The target is a DUF4259 domain-containing protein.

Target sequence: MPETPPARPASRPDLRDGGAADSPTDTVGAMGAEGTTPGPEALLHSGLTTLGEVACRYQADEICPEDLPVIAAEALAAGLDSPTLCELAGWPRHADARDIRDAFEQALAESGIELPDPSLARRHALRRLAARLIDGETAPADLVTDDWWETEVETAAERSFVALIPQCECCIEYTLGLDQQTWTAQLRIAALALTSSPPIGPGC

Starting nanobody, numbered sequentially along its chain: EVQLVESGGGLVQAGGSLGLSCSASGLSLSGRIMGWYRQAPGKQREFVARINWRESTNYADTVKGRFTISRDNAKNTVYLQMNSLKPEDTAVYYCSSKRLGGPAYWGQGTLVTVSS

All structures and binding effects here are computational predictions, and none comes from an experimental measurement.

What happens when the binder takes S30K in CDR1 and R54Q in CDR2? S30 only grazes target P65, A95 and A97, while R54 forms a salt bridge with target D61, rests against target Y58 and hydrogen bonds to its backbone. The pair is expected to hurt badly, so the starting design remains the current lead. The variant has no reliable binding pose. Losing the salt bridge is a plausible cause, but the two substitutions cannot be judged separately.

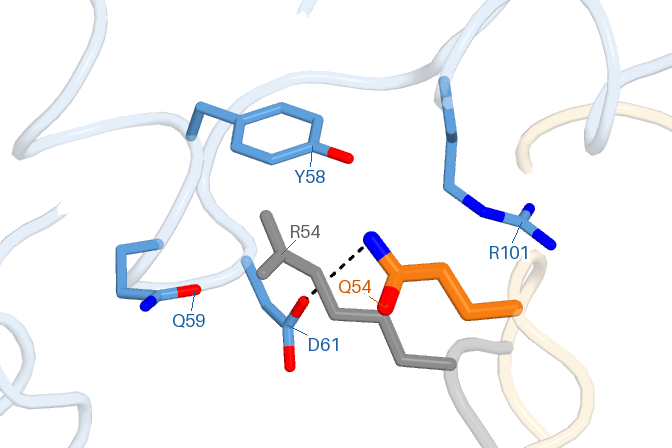
R54Q is shown near target Y58, Q59, D61 and R101, with the old side chain gray, the new one orange and target residues blue. Only one of the repeated predictions is pictured each time, with dashes for its possible hydrogen bonds; the description keeps to bonds found in a majority of the models.

How does G31S fare in CDR1, where the glycine just brushes target C64 and P65? It is expected to enhance affinity and becomes the current lead. Serine sits against target P65 and E66 and hydrogen bonds to the E66 backbone. The pose shifts, and binder S30 gains a bond to the backbone of target A97. A small polar side chain probably helps fasten the loop to this helical patch.

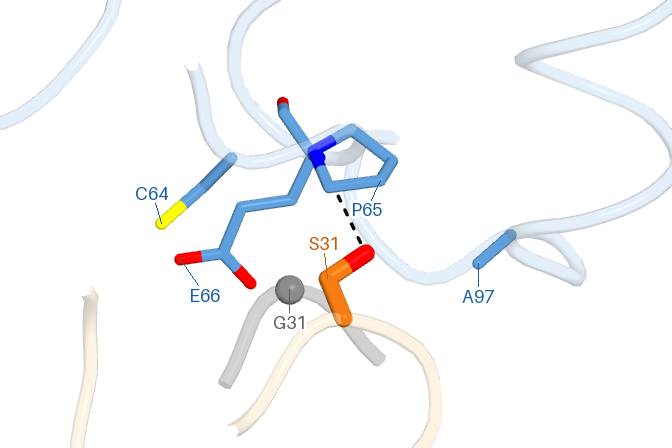
G31S is shown with target C64, P65, E66 and A97.

What about S31R together with Y105E in CDR3? Binder S31 holds the backbone bond to target E66, and Y105 has no lasting target contact. The calculation disfavors this pair. Arginine forms salt bridges with target D22 and D67, but it gives up the backbone bond and approaches the positive target R93. E105 makes no steady contact either. The new salt bridges may not repay those costs, though the glutamate could also contribute.

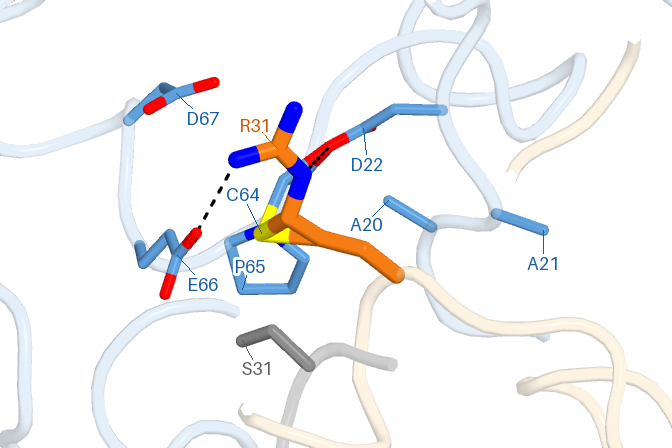
S31R is shown with target residues including D22, C64, E66 and D67.

Can the hydrophobic side chain of S31I stand in for the serine against target P65 and E66? The substitution is expected to reduce affinity. Isoleucine lies against target C64, P65 and E66 but has no hydroxyl to bond with the backbone, and binder S30 loses its bond to target A97. Extra packing seems a poor exchange for these polar contacts.

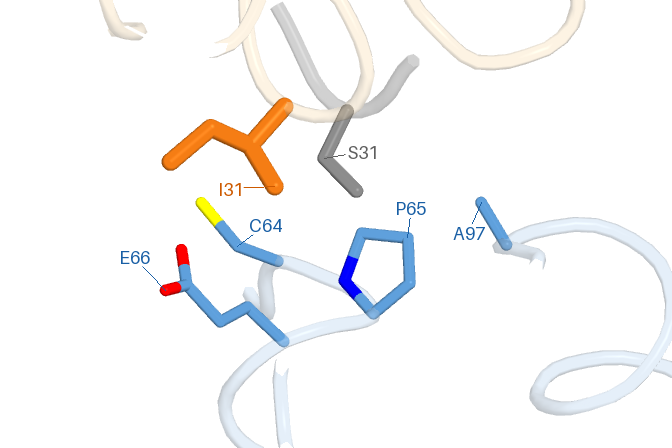
S31I is shown with target C64, P65, E66 and A97.

What if S31Y puts a hydroxyl on an aromatic ring at that same contact with target P65 and E66? This is strongly disfavored by the calculation. In the shifted pose, tyrosine leaves the serine's site and only skims target D61 and R101. The ring is probably too large to reproduce the serine's close approach to the backbone.

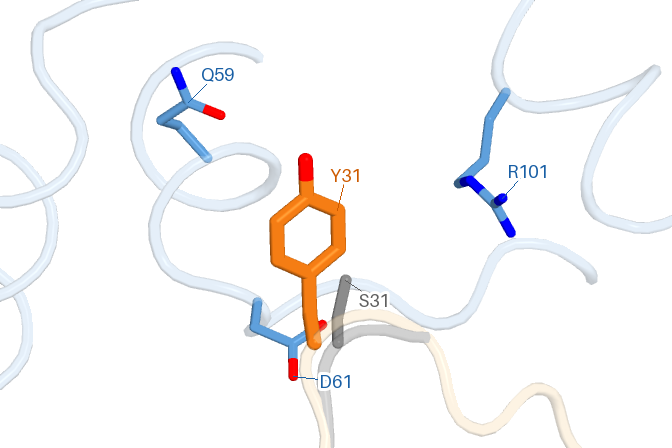
S31Y is shown near target Q59, D61 and R101, with the old binder laid onto the new pose.

And how does S31A do, removing just the hydroxyl from the residue that meets target P65 and E66? It is expected to hurt, so serine stays. Alanine still touches both residues, but the bond to the E66 backbone is gone. This is the cleanest evidence that the hydroxyl matters and that small size alone is not enough.

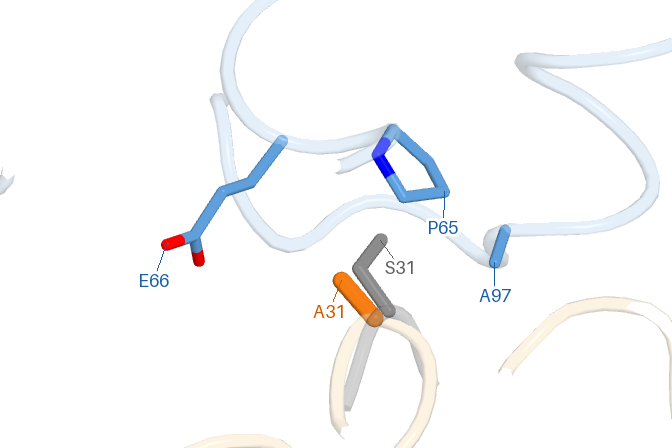
S31A is shown with target P65, E66 and A97.

In CDR3, binder L100 leans on target E62, so what does L100P do? The calculation favors it, and it joins S31 in the current lead. Proline contacts both E62 and C64 in this target loop. As the pose adjusts, binder R32 gains a salt bridge with target E66, while binder R50 loses one with target D147. Proline restricts the backbone and may hold CDR3 in a shape that suits the surface.

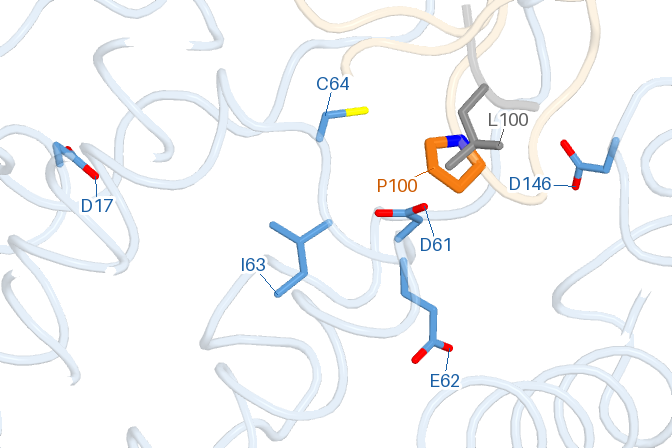
L100P is shown with target residues including E62, C64 and D146.

Binder N58 in CDR2 rests on target W149 and hydrogen bonds to target E150. What comes of shortening it with N58S? Predicted affinity is essentially unchanged, and the substitution is not kept in this round. Serine bonds to target D147 and E150 but leaves W149, and binder Y37 and W106 lose contact with target T145. The gains and losses may simply cancel.

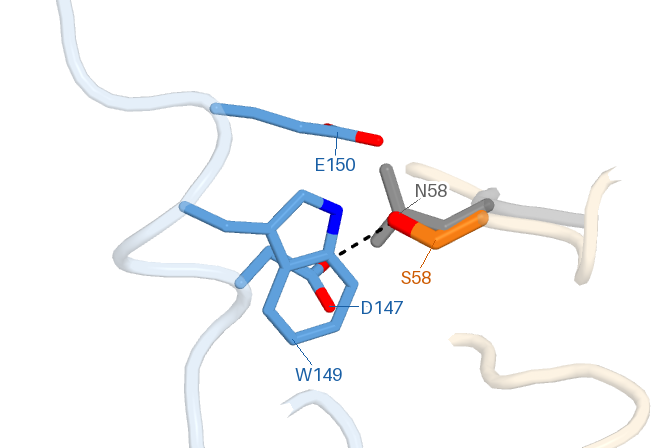
N58S is shown with target D147, W149 and E150.

What if N58S is paired with S28P, changing both the contact with target W149 and E150 and a CDR1 serine that touches target H94? The calculation has no real preference, and the current lead stands. P28 still touches H94, and this time S58 meets W149 and E150 just as asparagine does. Preserving those contacts probably explains the even result.

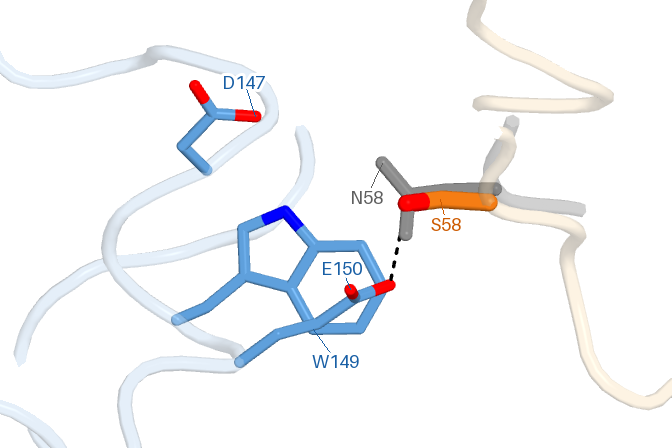
N58S, from the variant that also carries S28P, is shown with target D147, W149 and E150.

How does the binder respond to S28R with P100S, given that S28 touches target H94 and P100 lies against target E62 and C64? A large reduction in affinity is expected. R28 stays on H94, but S100 trades the proline's packing for a hydrogen bond to target D146. Binder S31 and R32 both lose their hold on target E66. A more flexible CDR3 could explain the disruption, although S28R may share responsibility.

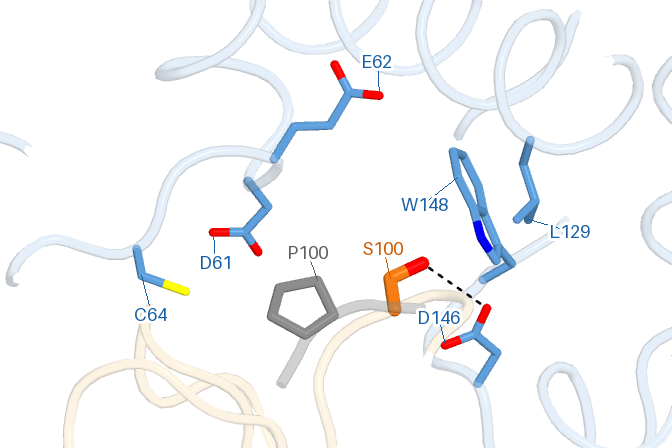
P100S is shown with target residues including E62, C64, D146 and W148.

Binder R50 in CDR2 lies against target D146 and hydrogen bonds to the backbone of target T145 and D146. What is the effect of R50V? It is expected to hurt severely and is set aside. No dependable pose emerges. Valine is short, uncharged and unable to make side-chain hydrogen bonds, so the arginine's reach into this acidic loop is probably central to the interface.

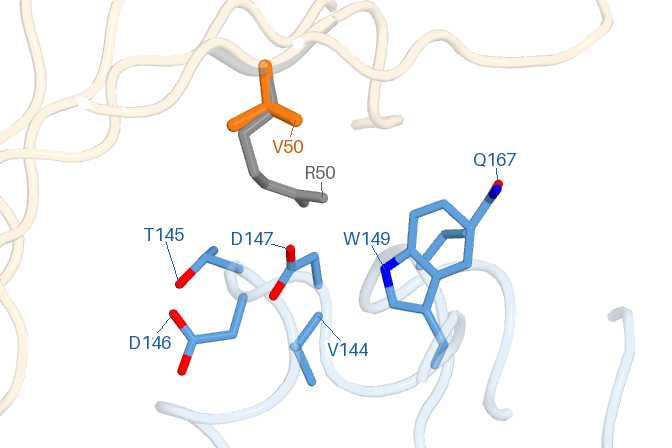
R50V is shown near target T145, D146, D147 and W149, with the variant laid onto the earlier design's pose.

What follows from W53E in CDR2 with P103Q in CDR3? The tryptophan covers target D61, I63, C64 and P65, and the proline touches target D142. The calculation strongly disfavors the combination. E53 keeps only the P65 contact and brings negative charge near target D61, while Q103 hardly reaches D142. Lost aromatic packing and charge repulsion are likely causes, but neither substitution is tested alone.

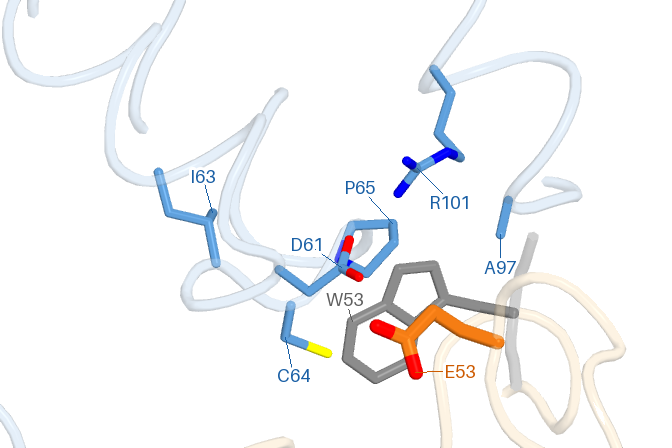
W53E is shown with target residues including D61, I63, C64 and P65.

In the current lead, binder Y105 touches target G29 and M31 and hydrogen bonds to the backbone of target A30. What does removing its hydroxyl with Y105F do? It is expected neither to help nor to hurt, and tyrosine stays. Phenylalanine makes no persistent target contact, which suggests that the tyrosine's contacts contribute little.

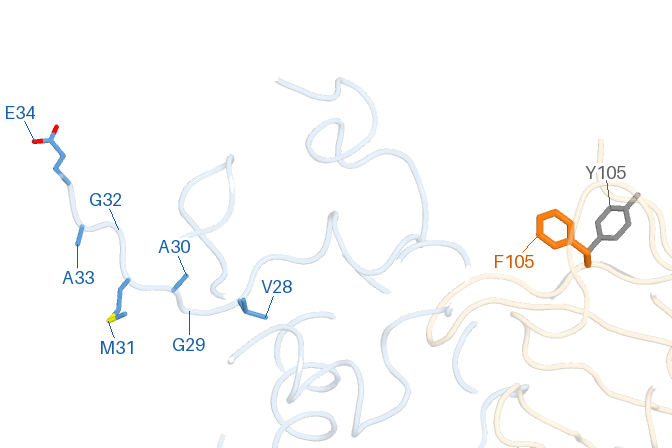
Y105F is shown with target residues including G29, A30 and M31.

What happens when L29F in CDR1 accompanies N58S? Binder L29 has no steady target contact, while N58 meets target W149 and E150. Together they are expected to enhance affinity, and both enter the current lead. S58 bonds to target D147 and E150, and binder S28 now bonds to target E66. F29 itself makes no stable contact, so any effect is probably indirect, perhaps through the shape of CDR1. Since N58S alone is neutral, L29F appears to matter, either by itself or in combination with it.

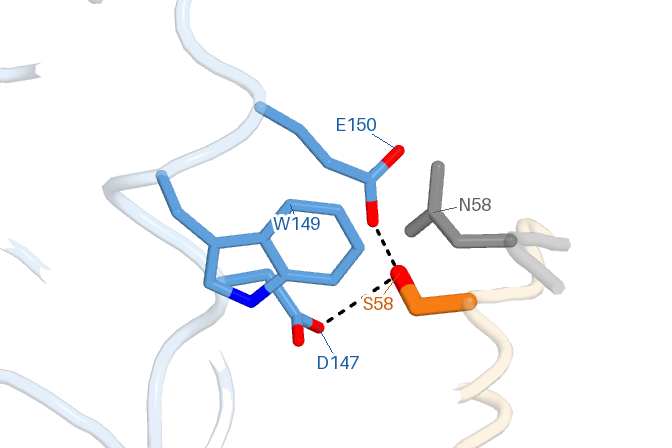
N58S, from the variant that also carries L29F, is shown with target D147, W149 and E150.

Binder S28 and S31 now both hydrogen bond to target E66, so how do S28G and S31Y fare together? They are expected to reduce affinity sharply. G28 has no steady contact. Y31 nestles among target P65, E66, R93, H94, A97 and I100 and bonds to the backbone of target R93 and A95. Yet both serine bonds to E66 vanish, as does the salt bridge from binder R32. The hold on E66 seems worth more than the new packing, in line with the earlier S31Y round, though S28G may add to the loss.

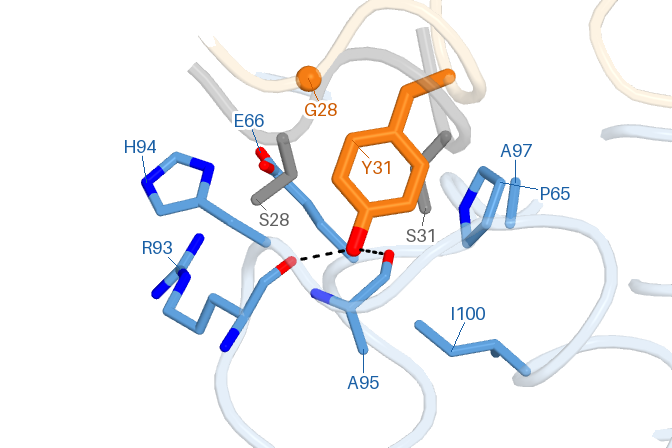
S31Y and S28G are shown with target residues including P65, E66, R93, H94 and A97.

What does a positive charge do in CDR2 with T57K, where the threonine only grazes target E150? The calculation rates it about level with the current lead, and it is not adopted. Lysine forms no lasting contact despite the acidic residue nearby, so this position probably lies too far toward the edge to matter much.

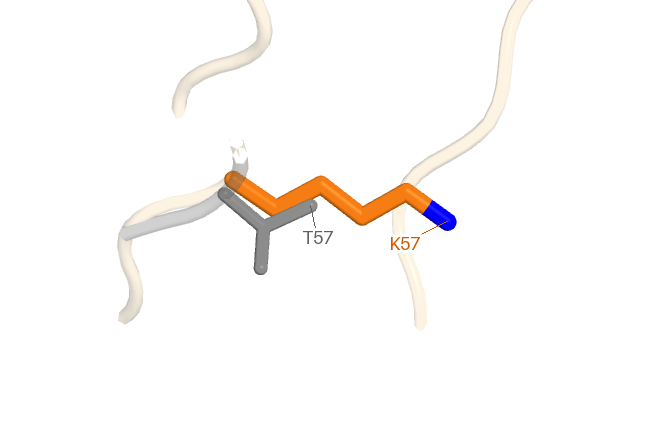
T57K is shown with no target residue close enough to be drawn.

The best design overall carries L29F, G31S, N58S and L100P. It is strongly favored over the starting nanobody by the calculation, and its predicted interface is confident.

Final sequence: EVQLVESGGGLVQAGGSLGLSCSASGLSFSSRIMGWYRQAPGKQREFVARINWRESTSYADTVKGRFTISRDNAKNTVYLQMNSLKPEDTAVYYCSSKRPGGPAYWGQGTLVTVSS

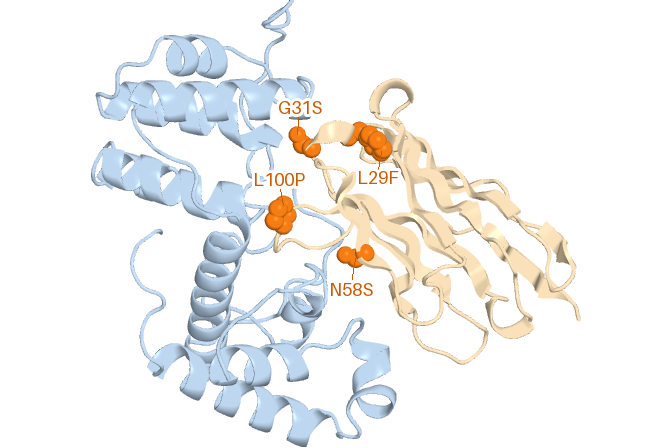
The whole final complex is shown with the target pale blue, the binder pale orange and the side chains that differ from the start as orange spheres.

The predictions favor a binder that grips two acidic stretches of this target. On the first, target D61 to D67, they favor a small hydrogen-bonding serine at binder position 31 and a compact, rigid proline at 100. Binder S28, R32 and R99 also engage target E66, W53 supplies a broad aromatic surface, and R54 pairs with target D61. On the second, target T145 to E150, they favor a long, positive arginine at binder position 50. It is supported by binder K98 and the G101 backbone at target D146, and by a small polar residue at 58. Phenylalanine at binder position 29 is favored alongside S58, while framework Q44 and F47 rest on target C170 and C168.

The predictions argue against bulky or purely nonpolar side chains at binder position 31 and against a short hydrophobic one at 50. Less certainly, because the substitutions come in pairs, they discourage an acid at 53 and the loss of R54 or P100. T57K and Y105F offer no expected gain, and added contacts tend to be disfavored when they cost the hydrogen bond to the backbone of target E66.